# Shaping an antibody Fv against a soybean histone-fold protein

The target is a transcription factor CBF/NF-Y/archaeal histone domain-containing protein from Glycine subgenus Soja, and the sequence used may be just one domain of it.

Target sequence: MLPQEQDRFLPIVNVSHIMKKVMPANAKILKYFINFITGEASNKCQREKRKTINGDDLLWVMTTLGFEDYVEPLKGYL

The site combines a loop running from M23 to N26, a helical stretch bearing K28, I29, Y32, F33 and F36, and a further segment around L65, F67 and Y70. The binder is an antibody Fv.

Starting binder: VH: QVQLQESGPGLVEPSGTLSLTCAVSGGSITLFTLWTWVRQTPGTGLEWIGEIFNEEHIDYNPSLKSRVTISVDKSKNQFSLKLSSVIAADTAAYYCARLDLRSKLKAYWGQGTLVTVSS VL: DIQMTQSPSSLSASVGDRVSITCRASQNIDDNLNWYQQKPGKAPKLLINAANTLQSGVPSRVSGSGSGTDFTLTISSLQSEDFATYYCQQVYSDSVTFGQGTKVEIK

This is the structural model for those sequences.
């Protein structure tokens, strides 16, 4: 596993872990949410001419979509 | 501030279609919300009918799936339930509910509406 | 479907008592278990999600525990407003199911 691939993998795992603890939705709903967030982060990364999303991309997406209550906990994992 | 109100005919003839609408007021954002229909009878308790997430991901109770449709009208800020080919066992109080992922699971419920299947 | 079995079906208790309600799933659901309270003529109210996470505005005397297949809702010092029916709900599978309910009556 290349270092850049490991960095991308870690932020996504941390978001999934945290959101699982606070969501009342079933596993399918959590998966749909994570896929949406990841897609938005990838779009941001692509607009910035980068190939790999990072923790700041995820934090930006979470903030932009109105999930600010989750941003500070996520910073501790990213 | 978000309020939900069920509306529709309270009496439906056997083999007809039960049609309910849940009107949402006090909020206009529908992304990252889970919309649910639940019904309740003394004999069956609470029974999940189905749900829609993010206006596009729909799941139905398998026992009702052949007869049920849930839909969202974003422009009217409401969602709907249709249950076809109704029988007496479909007599129940019907509730709509909304769960908001952004607000750490704030749940909003309608007051419920009784639908009776009888001629 | 995942069956949810609550015990007891009803109970009677006095104000100040500690009461517990159990809920058993027919298969592992991890922590994907919610608890609802319902009073006569009212919609259900979500008390606990993810087995043990208390909803905003719910008194701290209410708590949840368990994981896997066995779950418990506990009210540490019963108050008059806790007189209601309680339901567990699994949200692990695509097909959501509720327990049959437990009626808590105050002596």
């Amino acid at each position: 596993m290349l270092p850049q691939e490991q960095d991308r993998f870690l932020p996504i795992v941390n978001v999934s872990h945290i959101m699982k603890k606070v969501m009342p939705a079933n596993a399918k709903i959590l998966k749909y949410f994570i896929n949406f967030i990841t897609g938005e982060a990838s779009n941001k990364c692509q607009r910035e001419k980068r190939k790999t999303i990072n923790g700041d991309d995820l934090l930006w997406v979470m903030t932009t979509l109105g999930f600010e209550d989750y941003v500070e906990p996520l910073k501790g994992y990213l | 501030q978000v309020q939900l109100q069920e509306s529709g005919p309270g009496l439906v003839e056997p083999s007809g279609t039960l049609s309910l609408t849940c009107a949402v007021s006090g909020g206009s954002i529908t992304l990252f919300t889970l919309w649910t229909w639940v019904r309740q009878t003394p004999g069956t308790g609470l029974e999940w009918i189905g749900e829609i997430f993010n206006e596009e991901h729909i799941d139905y109770n398998p026992s009702l799936k052949s007869r049920v449709t849930i839909s969202v009208d974003k422009s009217k800020n409401q969602f709907s339930l249709k249950l076809s080919s109704v029988i007496a066992a479909d007599t129940a109080a019907y509730y709509c509910a909304r769960l908001d992922l952004r607000s750490k699971l704030k749940a909003y419920w309608g007051q419920g509406t009784l639908v009776t299947v009888s001629s | 479907d995942i069956q949810m079995t609550q015990s007891p079906s009803s109970l009677s208790a006095s104000v100040g008592d500690r009461v517990s309600i159990t809920c058993r799933a027919s298969q592992n659901i991890d922590d994907n278990l919610n608890w609802y309270q319902q009073k006569p003529g009212k919609a259900p109210k979500l008390l606990i999600n993810a087995a043990n996470t208390l909803q905003s505005g719910v008194p701290s005397r209410v708590s949840g525990s368990g994981s896997g297949t066995d779950f418990t809702l506990t009210i540490s010092s019963l108050q008059s407003e806790d007189f209601a029916t309680y339901y567990c709900q699994q949200v692990y599978s695509d097909s959501v199911t509720f327990g049959q309910g437990t009626k808590v009556e105050i002596k």

Heavy-chain residues carry the prefix H: and light-chain residues L:, numbered sequentially along each chain, while target residues have no prefix. All structures and binding outcomes here are computational estimates, and none has been measured. Each design is built from the current lead, initially the starting binder, and compared with it.

1. H:H57I, in CDR-H2, is predicted to leave binding about the same. The histidine rests against Y32, and isoleucine keeps that contact while also reaching K28. H:N54 and H:E56 come to touch Y32, but the light chain gives up contacts with P24 and N26. The gains and losses may cancel, and the replacement is not kept.

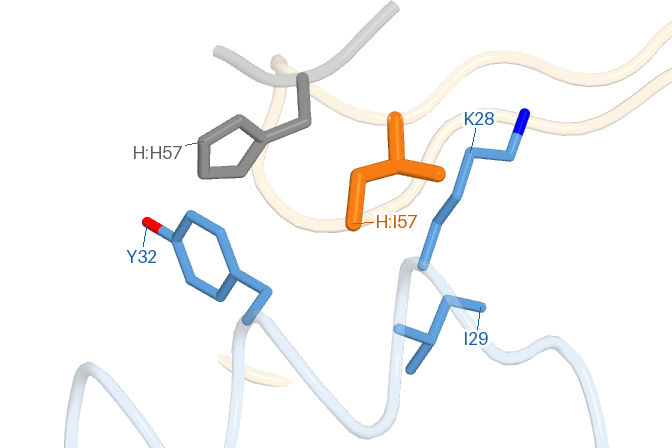
H:H57I beside target K28, I29 and Y32, with the old side chain in gray, the new one in orange and target residues in blue. Here and below, any dashes link polar atoms that lie close in one sampled model; the text counts only contacts that most of the models share.

2. L:Y92F, in CDR-L3, makes no appreciable difference to predicted binding. Either ring only grazes A27, so the tyrosine hydroxyl seems to contribute little. The current lead stands.

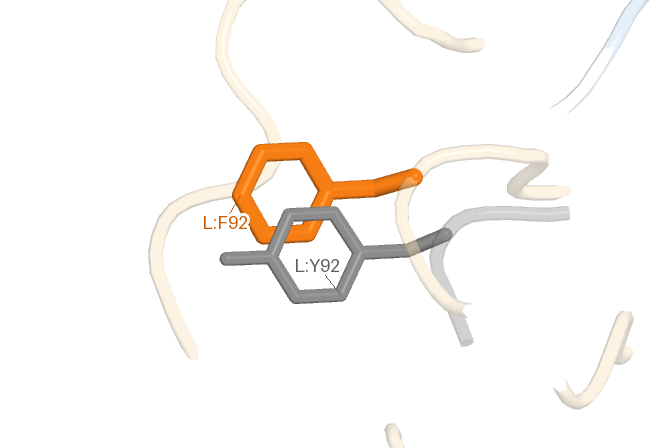
L:Y92F, with no target residue near enough to be drawn.

3. Together, H:H57F and H:L105F are predicted to have little effect on binding. The ring at H:57 reaches beyond Y32 to N35 and F36, while the one at H:105, in CDR-H3, adds A25 to the leucine's contact with P24. Both positions appear to have room for an aromatic group, but touching more of the target brings no net benefit, and neither replacement is retained.

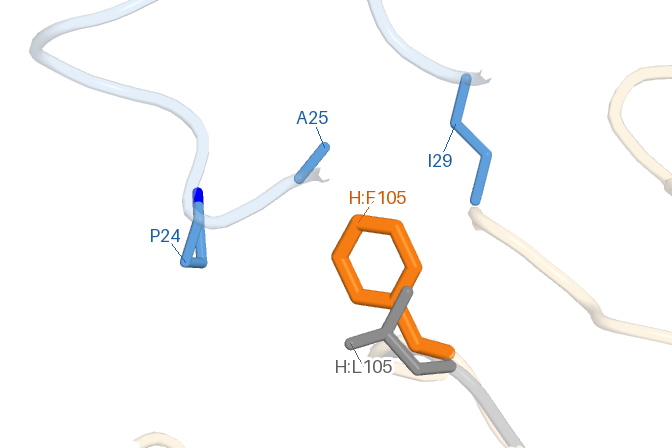
H:L105F near target P24, A25 and I29, with the old binder superimposed on the new pose.

4. The pair H:L34P and H:F53L is predicted to impair binding severely. In the current lead, H:L34 of CDR-H1 touches I29, and H:F53 of CDR-H2 lies against I29 and Y32. The new complex cannot be modelled reliably, so its contacts are unknown. Proline may distort the backbone, or leucine may cover the helix less well than a ring does; the two effects cannot be separated. Both are discarded.

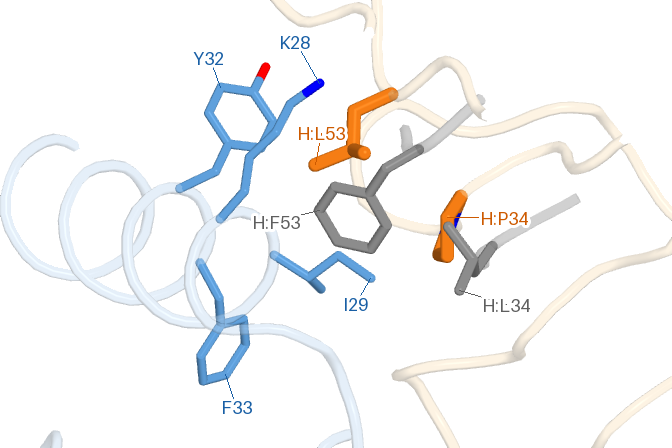
H:F53L and H:L34P with target K28, I29, Y32 and F33.

5. With L:Y92V, predicted binding is essentially unchanged. The small, branched valine skims A27 just as tyrosine does, suggesting that this peripheral position needs no ring. The current lead keeps its tyrosine.

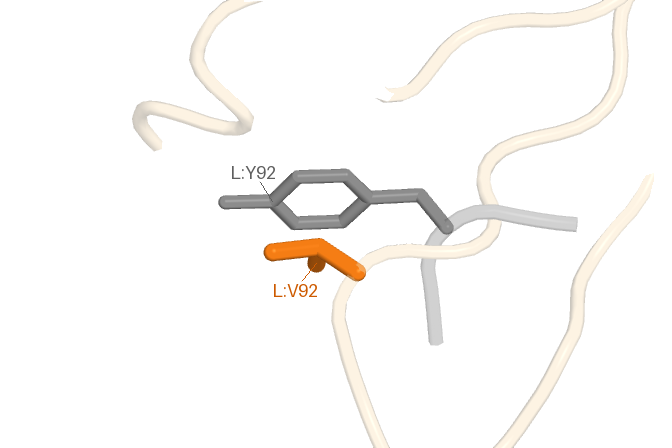
L:Y92V, with no target residue within drawing range.

6. Combining H:F32W with H:F53G is predicted to impair binding greatly. H:F32, in CDR-H1, sits in a hydrophobic patch formed by F33, F36, L65 and F67, and H:F53 covers I29 and Y32. No dependable placement emerges for the altered binder. Tryptophan could crowd the patch, while glycine removes a side chain altogether. This design and design 4 both lose H:F53, which hints at its importance without isolating it. The pair is dropped.

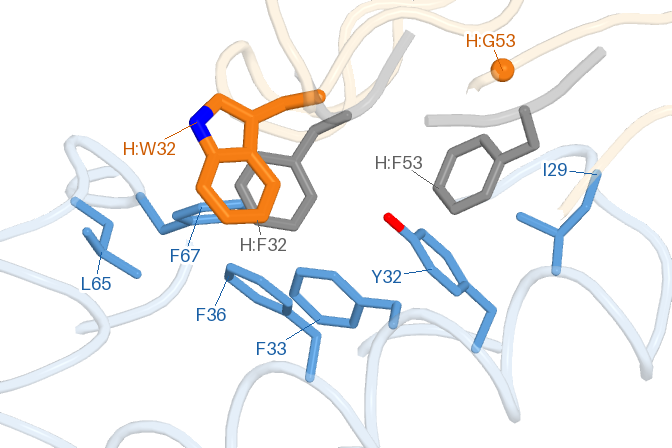
H:F32W and H:F53G with target I29, Y32, F33, F36, L65 and F67.

7. H:F32Y with L:Y92Q leaves predicted binding roughly level. The tyrosine retains F33, F36 and F67 but loses L65, and glutamine is as marginal to A27 as the other residues tried there. Elsewhere, L:D31 forms a salt bridge with K20. The hydrophobic patch apparently accepts a similar ring bearing a hydroxyl, but the current lead is unchanged.

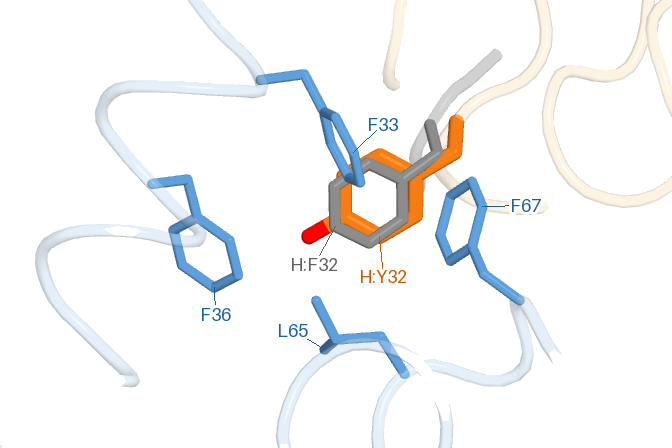
H:F32Y among target F33, F36, L65 and F67.

8. H:K104R, in CDR-H3, is predicted to improve binding. The lysine only brushes Y70, whereas arginine lies against it, hydrogen-bonds to it through the binder's backbone, and forms a hydrogen bond to the backbone of V22. The charge is unchanged, so the benefit probably comes from the longer reach and the flat, donor-rich guanidinium group. Although L:N49 loses its contact with P24, this design becomes the current lead.

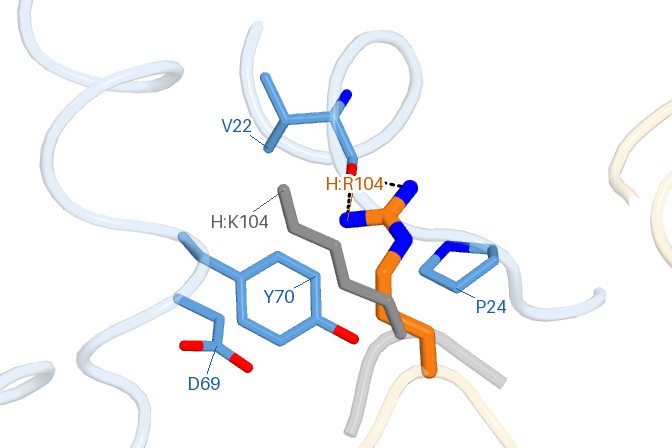
H:K104R with target V22, P24, D69 and Y70.

9. H:H57K is predicted to impair binding. Lysine preserves the contact with Y32 and also touches K28, bringing like charges close together. Since uncharged isoleucine approaches K28 without a net penalty, repulsion is the likely cause. The histidine stays.

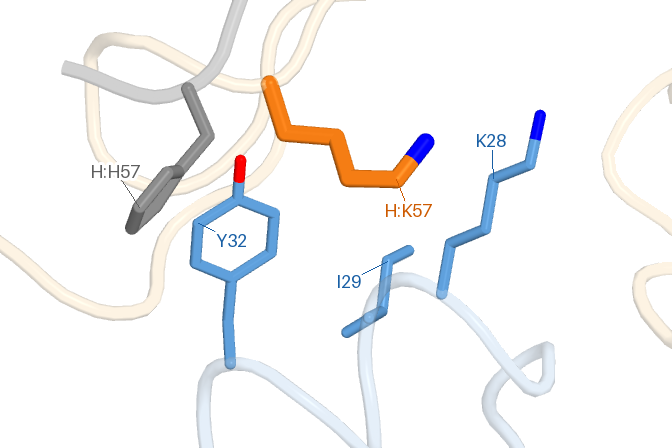
H:H57K beside target K28, I29 and Y32.

10. L:V96Y, in CDR-L3, is predicted to improve binding. Valine makes no lasting contact with the target, but tyrosine hydrogen-bonds to N26 and K28. Its long, rigid side chain seems to carry a hydroxyl to polar partners that valine cannot reach. H:L105 also gains a contact with P24, while H:L101 loses one with I29. The tyrosine joins H:R104 in the current lead.

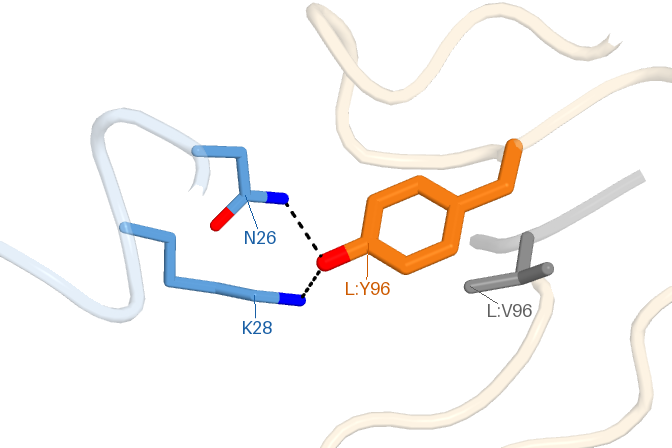
L:V96Y with target N26 and K28.

11. Made together, H:L34V and L:T53N are predicted to improve binding. By now H:L34 only grazes I29, and the shorter valine settles against it. In CDR-L2, asparagine meets P24, where threonine has no persistent contact. Nearby, H:F53 gains F33, H:L101 regains I29, and H:R104 trades its hydrogen bond to the V22 backbone for one to the D69 backbone. The hydrophobic surfaces appear to fit more closely, though neither replacement can be credited alone. Both are carried forward.

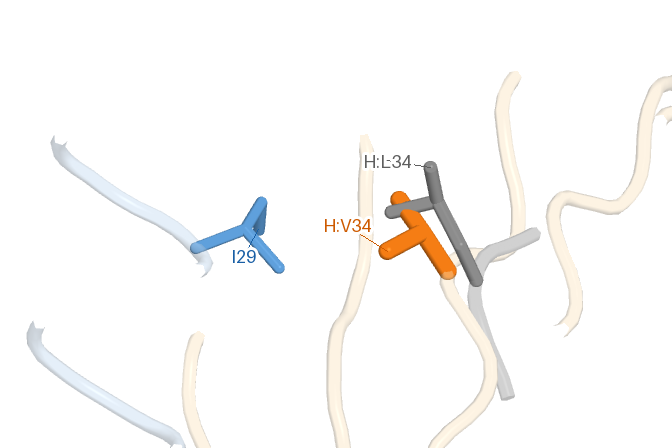
H:L34V next to target I29.

12. L:A50Y, in CDR-L2, is predicted to impair binding. Both side chains touch P24, but with tyrosine the L:D31 salt bridge to K20 disappears, as do the contacts of H:L105 with M23 and L:N32 with N26. The bulky ring probably displaces its neighbours from the target loop. Alanine is retained.

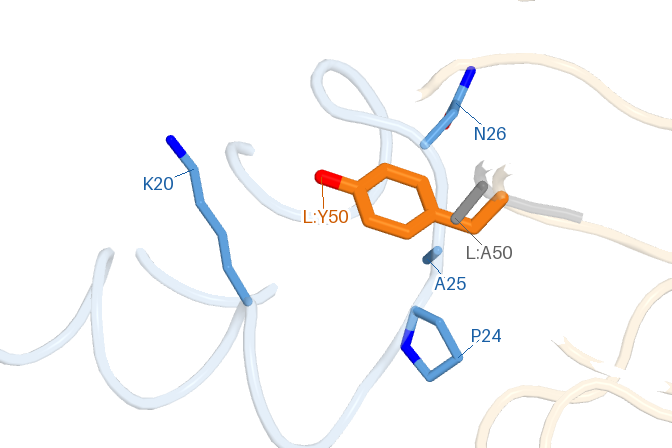
L:A50Y with target K20, P24, A25 and N26.

13. L:N52S, also in CDR-L2, is predicted to be neutral for binding. Neither small polar side chain engages the target consistently, and the current lead stays as it is.

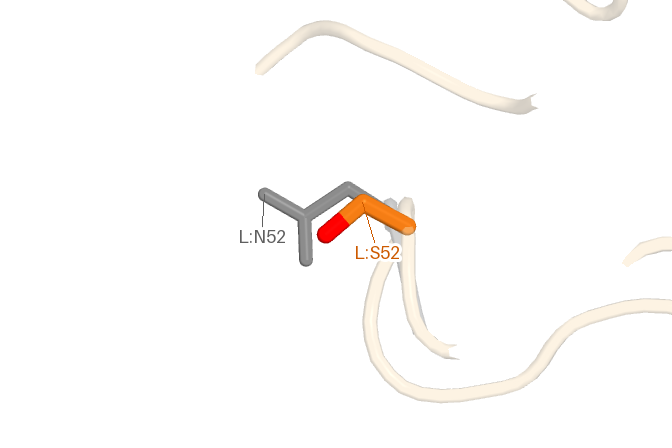
L:N52S, with no target residue close enough to appear.

14. Pairing H:H57K with L:N32Y is predicted to impair binding. The lysine still touches Y32. In CDR-L1, tyrosine spreads over K20, N26 and A27 but forfeits the asparagine's hydrogen bond to the A27 backbone. New hydrogen bonds form from H:E56, L:V91 and L:D94, while the H:E51 salt bridge to K28, the H:D59 hydrogen bond to Y32 and the L:N53 contact with P24 are lost. H:H57K is already unfavorable alone in design 9, so the tyrosine's own effect remains uncertain. Neither is adopted.

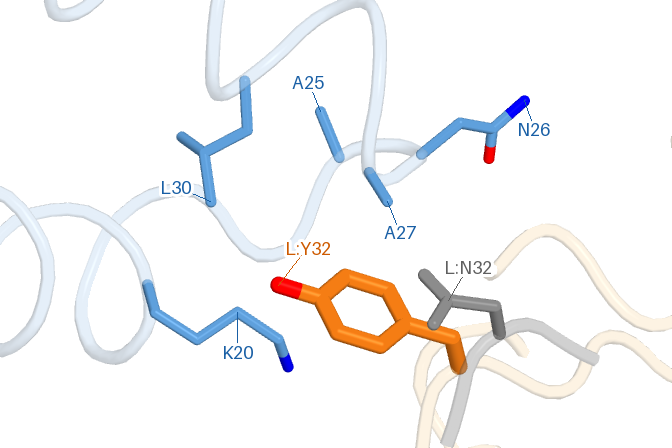
L:N32Y with target K20, A25, N26, A27 and L30.

15. Predicted binding holds steady with L:V91L, in CDR-L3. Leucine, like valine, leans on N26 and hydrogen-bonds to it through the binder's backbone, an interaction that needs no particular side chain. The current lead keeps valine.

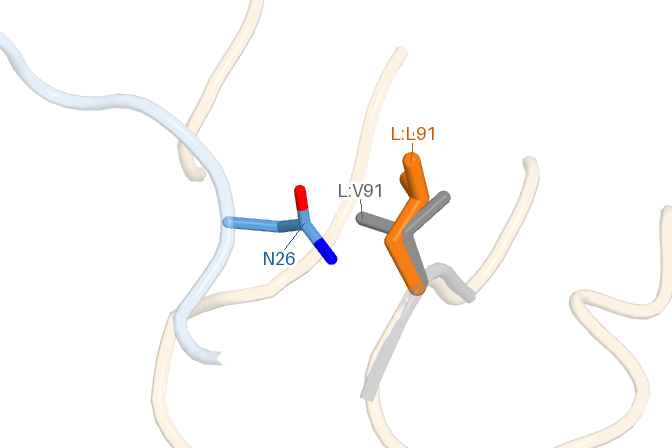
L:V91L beside target N26.

16. H:L105K is predicted to impair binding sharply. Leucine nestles against M23, P24 and A25, while lysine finds no stable contact. The H:E51 salt bridge to K28, the H:R104 backbone bond to Y70 and the L:N32 contact with N26 also go, and new contacts with K20, K21 and P24 do not compensate. Given that phenylalanine is tolerated in design 3, this nonpolar loop surface seems to need a hydrophobic partner. Leucine stays.

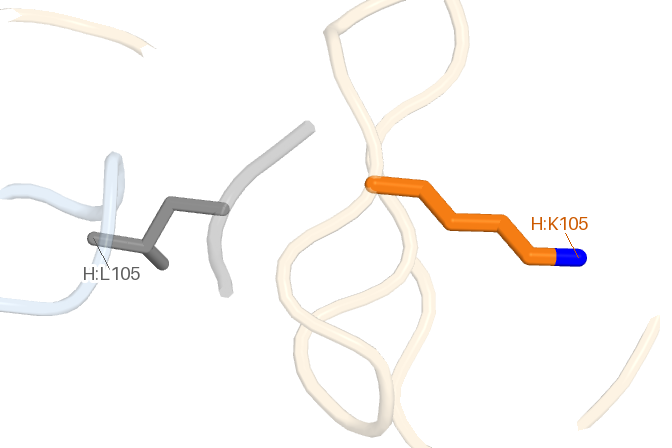
H:L105K, with the old binder superimposed on the new pose and no target residue near enough to be drawn.

17. H:D59L, in CDR-H2, is predicted to impair binding greatly. The aspartate lies against K28, forms a salt bridge with it and hydrogen-bonds to Y32; leucine only skims N26 and K28. The H:E51 salt bridge and the L:N32 contacts with N26 and A27 vanish too. L:D94 pairs with K28 instead, and H:R104 and L:Y96 add contacts, but these do not offset the loss. The carboxylate probably anchors the polar network around K28, and it is retained.

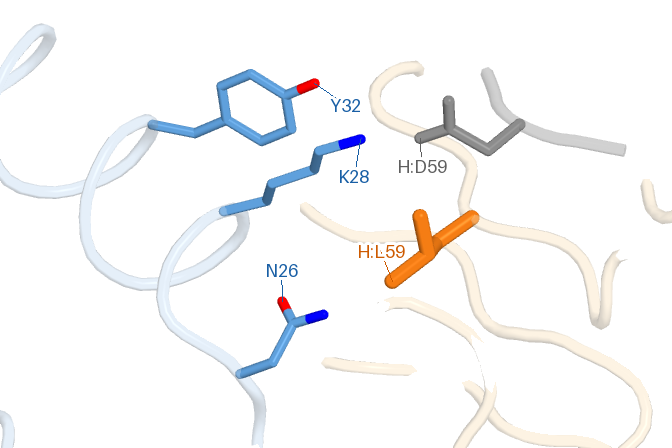
H:D59L with target N26, K28 and Y32.

The best design overall is design 11, which carries H:L34V, H:K104R, L:T53N and L:V96Y. Its interface is modelled with confidence, and it is predicted to bind far better than the starting binder.

Final binder: VH: QVQLQESGPGLVEPSGTLSLTCAVSGGSITLFTVWTWVRQTPGTGLEWIGEIFNEEHIDYNPSLKSRVTISVDKSKNQFSLKLSSVIAADTAAYYCARLDLRSRLKAYWGQGTLVTVSS VL: DIQMTQSPSSLSASVGDRVSITCRASQNIDDNLNWYQQKPGKAPKLLINAANNLQSGVPSRVSGSGSGTDFTLTISSLQSEDFATYYCQQVYSDSYTFGQGTKVEIK

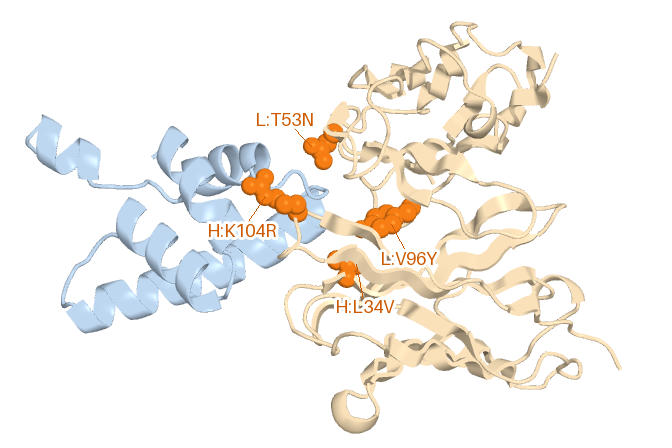
The whole final complex, with the target in pale blue, the binder in pale orange and side chains that differ from the start as orange spheres.

Against this target, the predictions favor hydrophobic cover for the surface formed by I29, Y32, F33, F36, L65 and F67, supplied by rings at H:32 and H:53 and aliphatic side chains at H:34 and H:101. The M23 to A25 loop suits a hydrophobic residue at H:105, a small one at L:50 and, less certainly, asparagine at L:53. Around N26 and K28, they favor the carboxylates of H:D59 and H:E51 and a hydrogen-bonding tyrosine at L:96. Arginine is preferred to lysine at H:104, beside D69 and Y70, while H:R102 holds the L65 backbone throughout the leads at the start and finish.

The predictions argue against lysine at H:57 or H:105, a bulky ring at L:50 and loss of the acid at H:59. Removing the H:53 ring also looks risky, though it is never tested alone. The replacements tried at L:52, L:91 and L:92 make little difference.